The starting design was a 118-residue nanobody directed against a Fis family transcriptional regulator from Caballeronia sordidicola. All structures were computed, and the effect of each replacement was inferred from predictions rather than measured.

Target sequence: MSLQYHIALEALRLSRGYASAAQSLAEVMITVFFLVDAGYGEISREMFSATEVVIAECFEKGRGQNEWSLDVHGYEAFAALVNLHDQQLRRAPLTEILRAKDRLQAFMDGKKI

Starting design: QVQLQESGGGLVQPGGSLRLSCIASGRLFLIDRMGWFRQVPGKERTFVSGIRLYSGRTYYVNSVKGRFTISRDRAKNTVYLQMNSLKPEDTAVYYCAAKNILVKNPYWGQGTQVTVSS

Folding the sequences together gives this model.
Amino acid sequence: MSLQYHIALEALRLSRGYASAAQSLAEVMITVFFLVDAGYGEISREMFSATEVVIAECFEKGRGQNEWSLDVHGYEAFAALVNLHDQQLRRAPLTEILRAKDRLQAFMDGKKI
Amino acid sequence: QVQLQESGGGLVQPGGSLRLSCIASGRLFLIDRMGWFRQVPGKERTFVSGIRLYSGRTYYVNSVKGRFTISRDRAKNTVYLQMNSLKPEDTAVYYCAAKNILVKNPYWGQGTQVTVSS
Repeated sequence: MSLQYHIALEALRLSRGYASAAQSLAEVMITVFFLVDAGYGEISREMFSATEVVIAECFEKGRGQNEWSLDVHGYEAFAALVNLHDQQLRRAPLTEILRAKDRLQAFMDGKKI
Repeated sequence: QVQLQESGGGLVQPGGSLRLSCIASGRLFLIDRMGWFRQVPGKERTFVSGIRLYSGRTYYVNSVKGRFTISRDRAKNTVYLQMNSLKPEDTAVYYCAAKNILVKNPYWGQGTQVTVSS
């Protein structure tokens, strides 16, 4: 749900985040990709790659230093991503949203989608 | 969904050198770590060296520090292990591993044999 990603984003912006907040943002990134693949919204390769760098650095810092945060550029990148996801949720049928969530779970389980 | 292909193993004399390569292919987004493990018959697979793909930070088990160097070529999705001053105890099958931020289990290659013998 859209609210959870906005909460995760603000927690990481304020340096009060946890691994679960960073996990939520990584998950929405993949869900966005699957919904774009299904025909809902558009994301450039450049934007997607930028969010990959941001979240990978967030996890590296969080795991190494127990500090879970985003700088202003990382916040802006993921804010744009979450806003795109909000648009996907308004346009996509529930069946397609549920299918994207199923694909996310299969991805996290290491299965072929 | 990710395939790892090792190469560069072989037979070498003590004191010699080998360079292992691991090429990653498939769906590679959120792969944040790659590295090398090794396995001697009858024993479990053990960590040798790792690299964080985004920062470049490297890690080594103590027994290989100063002798082995891990590096990456991001453009080729390839990780290398330069193995210098090889010893008979380095004899093992070397496996490439890759870890996805969101995926529980690492991906593994099929292994490449390194034999250090006179």

Residues are numbered sequentially along each chain. The nanobody lay against a largely helical surface. In CDR1, Phe29 rested against the target's Ile30, Phe33, Phe48 and Phe107, while Leu30 hydrogen-bonded through its backbone to target Glu52. In CDR2, Ser55 formed a hydrogen bond with target Glu60. CDR3 spread Ile101, Leu102 and Val103 over mostly nonpolar surface, including target Phe59, Phe107 and Met108. Binder Asp32 formed a salt bridge with target Arg63, whereas binder Arg27 and Arg33 lay near like charges on target Arg103 and Arg63, respectively.

## Trial 1

V103W+K104R altered CDR3, where Val103 lay against target Phe107 and Met108 and Lys104 grazed Met108. The pair was predicted to weaken binding greatly. The tryptophan hydrogen-bonded to the backbone of target Phe107 and reached Gly110, and the arginine formed a salt bridge with target Asp109. These apparently favorable contacts did not explain the loss.

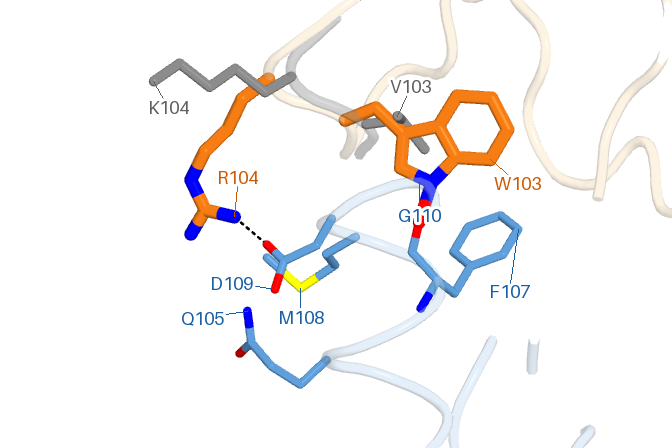
V103W+K104R near target Phe107, Met108, Asp109 and Gly110, with old side chains in gray, new ones in orange and target residues in blue. In every panel, a dashed line is a polar contact in that particular model; the text goes by what most predictions agree on, which may be fewer bonds.

## Trial 2

R33I+R57H replaced one arginine close to target Arg63 and another that skimmed target Glu60. Predicted binding weakened. His57 gained a hydrogen bond to Glu60, but Ile33 made no lasting contact, and the salt bridge from binder Asp32 to Arg63 disappeared. Removing a like charge may have come at the cost of local CDR1 geometry.

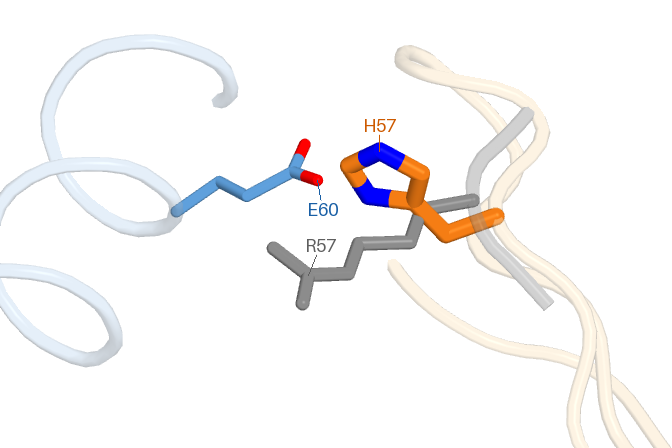
R57H beside target Glu60.

## Trial 3

Y54S+K99E changed Tyr54, which covered target Val53 and Ala56, and Lys99, which had no consistent target contact. A large loss of binding was predicted, and the variant could not be placed reliably on the target. Serine may have offered too little nonpolar surface, or the charge reversal may have disturbed CDR3.

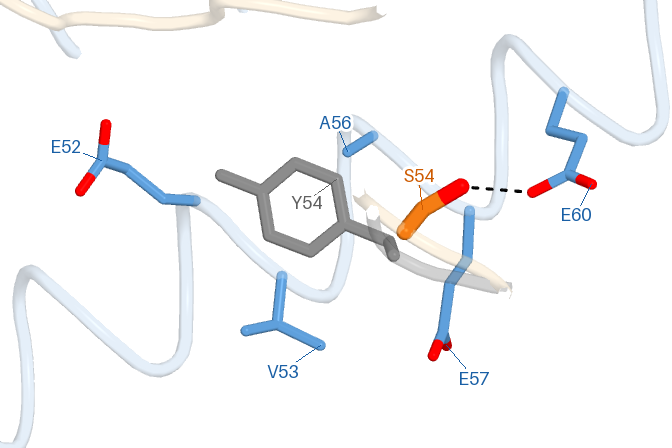
Y54S near target Val53, Ala56 and Glu57.

## Trial 4

L102V+V103M involved Leu102, in contact with target Ala26, Glu27 and Phe107, and Val103, on target Phe107 and Met108. Predicted binding was essentially unchanged, so the starting design remained the current lead. Val102 settled against target Ile30, Phe107 and Met108, while Met103 made only glancing contacts. Binder Asn100 and Ile101 gained hydrogen bonds and Leu30 lost one, suggesting that gains and losses roughly cancelled.

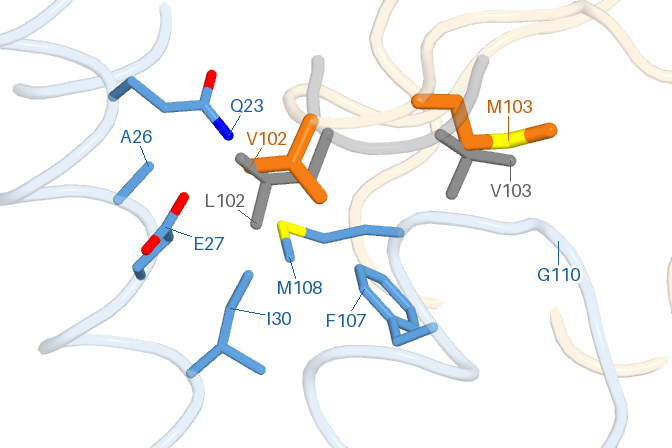
L102V+V103M among target Ala26, Glu27, Ile30, Phe107 and Met108.

## Trial 5

F29M+Y54V+R57K+K104R spanned all three CDRs. Phe29 occupied the target's cluster of Ile30, Phe33, Phe48 and Phe107, and Tyr54 covered target Val53 and Ala56. Arg57 and Lys104 only brushed target Glu60 and Met108, respectively.

The combination was predicted to strengthen binding and became the current lead. Met29 retained all four partners, Val54 met target Val53 and Glu57, and the two basic residues stayed peripheral, although binder Asp32 lost its salt bridge. Flexible methionine may have fitted the aromatic cluster better, but no single replacement could be credited.

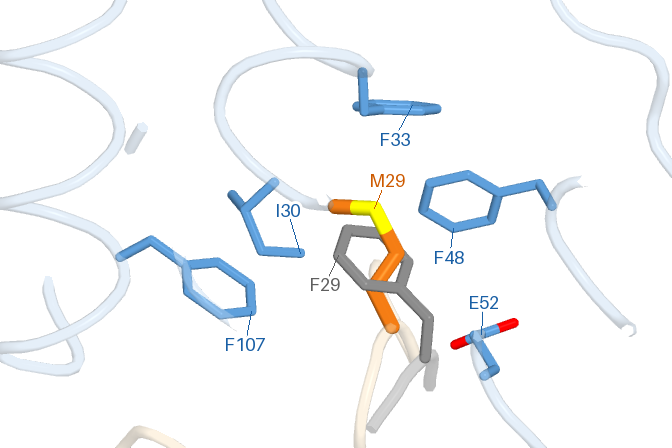
F29M among target Ile30, Phe33, Phe48 and Phe107.

## Trial 6

M29L+R33A+R52F+I101L changed Met29 in the aromatic cluster, Arg33 near target Arg63, Arg52 against target Glu60, and Ile101 on target Ile55, Ala56 and Phe59. This was predicted to weaken binding sharply, and no dependable binding mode emerged. Reshaping two hydrophobic contacts while removing two charges may have been more than the interface could absorb.

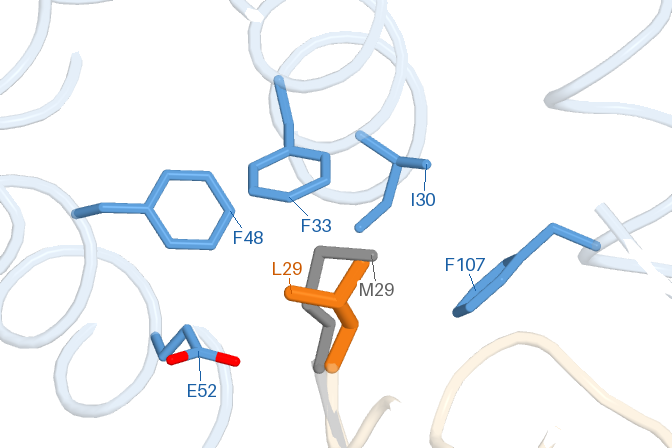
M29L with target Ile30, Phe33, Phe48 and Phe107.

## Trial 7

Before R52N+V54W+N100L+V103F, binder Arg52 touched target Glu60, Val54 touched target Val53 and Glu57, and Asn100 and Val103 touched target Phe107 and Met108, respectively. The variant was predicted to bind far more weakly, and its position on the target was uncertain. Three larger side chains could have crowded the interface, although the cause was unresolved.

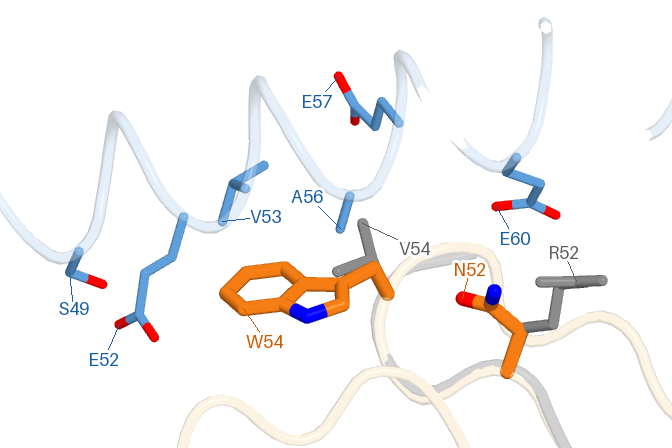
V54W+R52N, overlaid on the earlier design's pose, near target Val53, Ala56, Glu57 and Glu60.

## Trial 8

R33Y+I101F+L102E+Y107V replaced Arg33, near target Arg63, and three CDR3 residues. Ile101 lay on target Ile55, Ala56 and Phe59, Leu102 met target Ala26, Glu27, Phe107 and Met108, and binder Tyr107 grazed target Gly110. Predicted binding fell steeply, with no reliable arrangement of the complex. One plausible contributor was the carboxylate at binder position 102, which would face nonpolar surface and the acidic target Glu27.

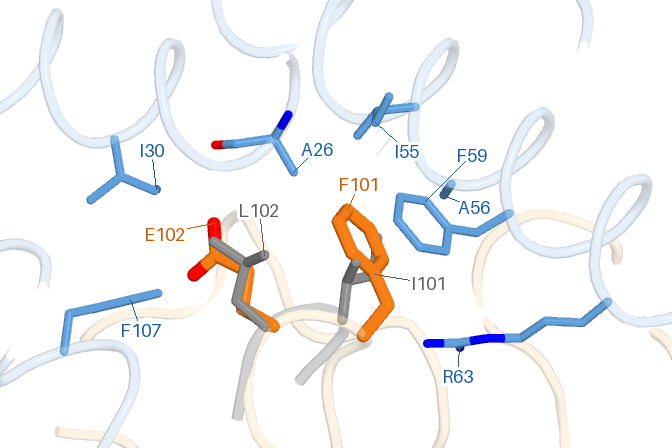
I101F+L102E, overlaid on the earlier design's pose, near target Ala26, Ala56, Phe59 and Phe107.

## Trial 9

L30N+V54N+N100W+V103M included Leu30, which lay against target Met29 and Ile30 and hydrogen-bonded through its backbone to Glu52. Binder Val54 contacted target Val53 and Glu57, while Asn100 and Val103 contacted target Phe107 and Met108, respectively. Much weaker binding was predicted, and the nanobody found no well-defined placement. The two new asparagines may have put polar amides where the target favored hydrocarbon.

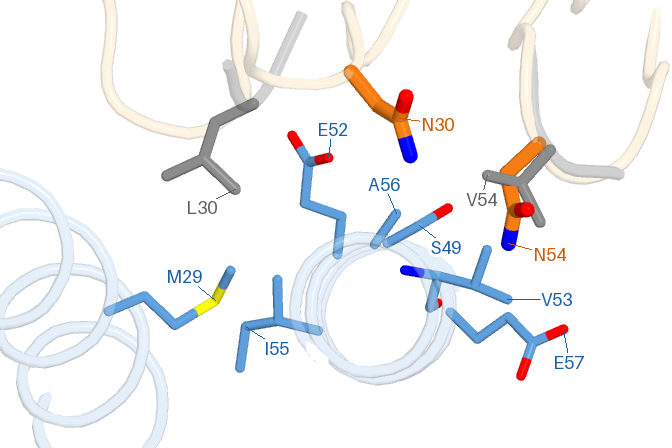
L30N+V54N, overlaid on the earlier design's pose, near target Met29, Glu52, Val53 and Glu57.

## Trial 10

R27L+S55T changed Arg27, which lay near target Arg103 and against Ile113, and Ser55, hydrogen-bonded to target Glu60. Together they were predicted to weaken binding. Leu27 rested on target Phe107 and Ile113, but Thr55 only skimmed Glu60. Loss of the hydrogen bond may have outweighed any relief of charge repulsion.

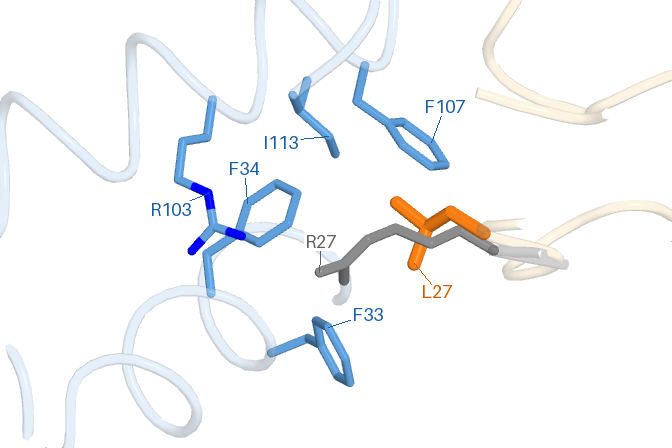
R27L near target Arg103, Phe107 and Ile113.

## Trial 11

M29L+R33D+V54S+S55N altered Met29 in the aromatic cluster, Arg33 beside target Arg63, Val54 on target Val53 and Glu57, and Ser55, bonded to target Glu60. The prediction was a severe weakening of binding, without a trustworthy model of the complex. Aspartate might have complemented Arg63, but any benefit could have been masked by changes to three other contacts.

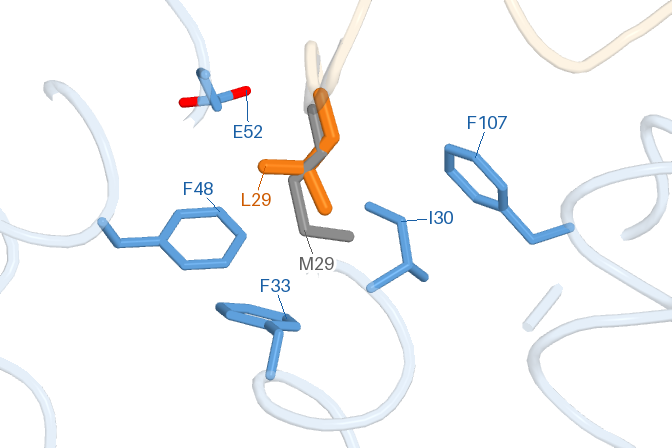
M29L facing target Ile30, Phe33, Phe48 and Phe107.

## Trial 12

R27Y+L53W replaced Arg27, near target Arg103 and Ile113, and Leu53, which had no persistent target contact. Binding was predicted to strengthen, and this variant became the current lead. Tyr27 lay against target Phe34 and hydrogen-bonded to Arg103, while binder Gln1 and Arg104 gained hydrogen bonds to the target backbone. Tyrosine plausibly suited this site by offering both an aromatic face and a polar partner in place of a repelling charge. Trp53 made no stable contact, but an indirect contribution remained possible.

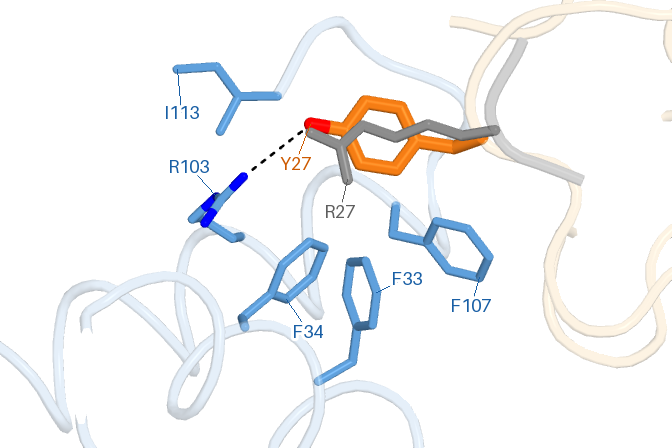
R27Y near target Phe34, Arg103, Phe107 and Ile113.

## Trial 13

S55N+V103W changed Ser55, bonded to target Glu60, and Val103, against target Phe107 and Met108. The pair was predicted to weaken binding substantially. Asn55 lost contact with the target, while Trp103 touched Met108 and hydrogen-bonded to the Phe107 backbone. Binder Arg52 gained a salt bridge to Glu60, which apparently did not compensate. Loss of the serine's bond was a possible cause, though the tryptophan's effect was not isolated.

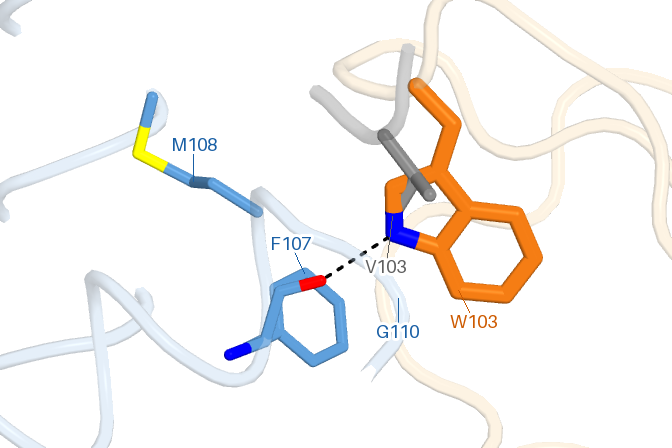
V103W beside target Phe107, Met108 and Gly110.

## Trial 14

M29L+W53L changed Met29 in the aromatic cluster and reverted Trp53, which lacked steady target contacts. Weaker binding was predicted. Leu29 kept the same four partners and Leu53 remained out of contact, but binder Gln1 lost its hold on target Phe107 and Gly110. Branched leucine may have fitted less well than methionine, or Trp53 may have supported the loops.

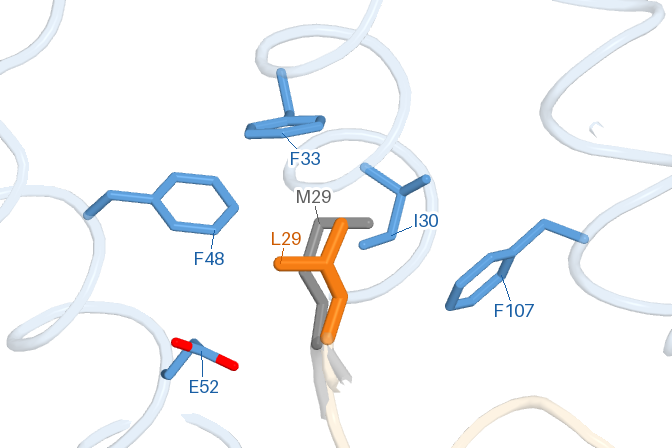
M29L within the cluster of target Ile30, Phe33, Phe48 and Phe107.

## Trial 15

N100R+L102D replaced Asn100, against target Phe107, and Leu102, which contacted target Gln23, Ala26, Glu27, Phe107 and Met108. Predicted binding dropped markedly, and the complex could not be modelled with confidence. As in trial 8, an acid at binder position 102 would have been poorly matched to its surroundings, although the arginine may also have contributed.

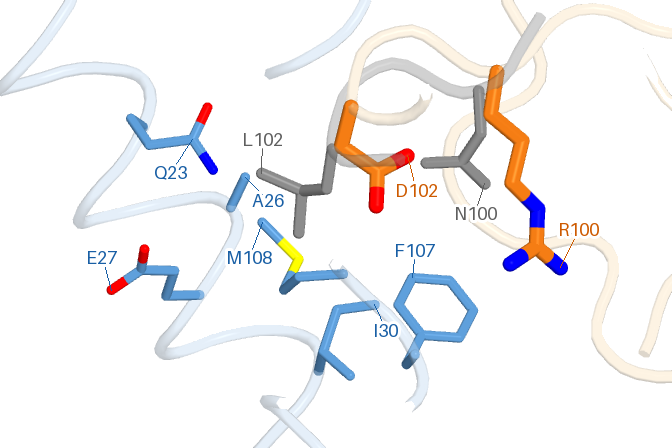
N100R+L102D near target Ala26, Glu27, Phe107 and Met108.

## Trial 16

N100G+V103W changed two residues that touched target Phe107, with Val103 also reaching Met108. The variant was predicted to strengthen binding and became the current lead. Gly100 made no sustained contact, Trp103 rested on Phe107, and binder Arg104 gained a salt bridge to target Asp109.

V103W had accompanied large predicted losses in trials 1 and 13, so its value appeared to depend on context. Glycine may have provided the room or flexibility needed to seat the indole. Unlike trial 13, this variant also retained Ser55.

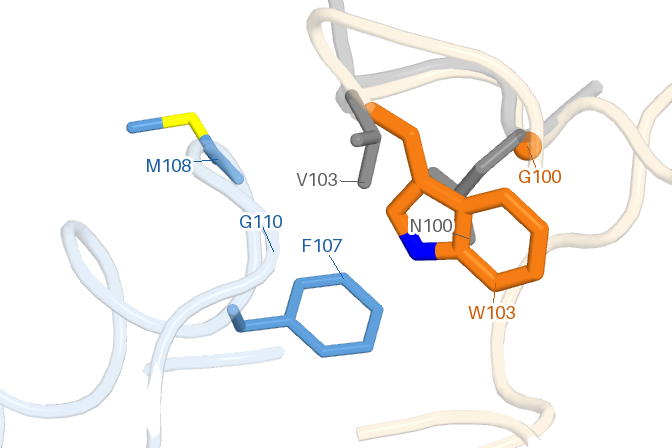
N100G+V103W near target Phe107, Met108 and Gly110.

## Trial 17

R52F+S55N+K57Q+I101V altered Arg52, near target Arg63, Ser55, bonded to target Glu60, Lys57, grazing Glu60, and Ile101, on target Ala56 and Phe59. These replacements were predicted to weaken binding. The three new CDR2 residues made only marginal contacts, and Val101 kept Phe59 but lost Ala56. The missing hydrogen bond and reduced packing were the likely costs.

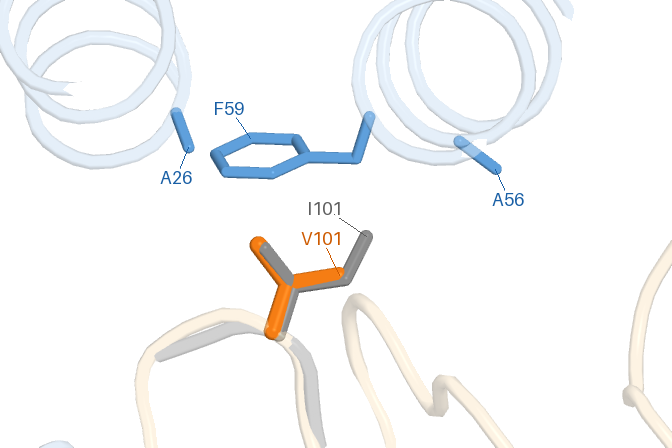
I101V near target Ala56 and Phe59.

## Overall result and target preferences

The best design came from trial 16 and carried R27Y+F29M+L53W+Y54V+R57K+N100G+V103W+K104R. It had a confidently modelled interface and was predicted to bind far more strongly than the starting design.

Final sequence: QVQLQESGGGLVQPGGSLRLSCIASGYLMLIDRMGWFRQVPGKERTFVSGIRWVSGKTYYVNSVKGRFTISRDRAKNTVYLQMNSLKPEDTAVYYCAAKGILWRNPYWGQGTQVTVSS

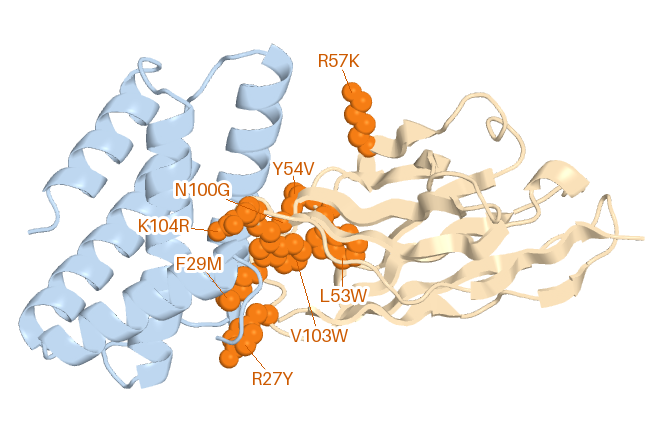
The final complex, with the target in pale blue, the binder in pale orange and side chains differing from the start as orange spheres.

The predictions favored hydrophobic coverage around target Phe107, which was contacted by binder Tyr27, Met29, Leu102 and Trp103. Methionine suited the aromatic cluster, and tyrosine suited the site between target Phe34 and Arg103. Aliphatic residues at binder positions 30, 54 and 101 covered nonpolar surface that included target Met29, Val53 and Phe59, respectively. Tryptophan at binder position 103 was favored only alongside Gly100.

Polar contacts completed the predicted interface: binder Ser55 with target Glu60, the Leu30 backbone with target Glu52, Asp32 with target Arg63, and Arg104 with target Asp109. Binder Arg33 and Arg52 remained near target Arg63, yet no variant replacing either improved predicted binding.

Because replacements were always combined, these preferences remained inferences. The predictions argued against replacing binder Ser55, placing acids at position 102, introducing small polar residues at positions 30 or 54, or exchanging binder Met29 for leucine.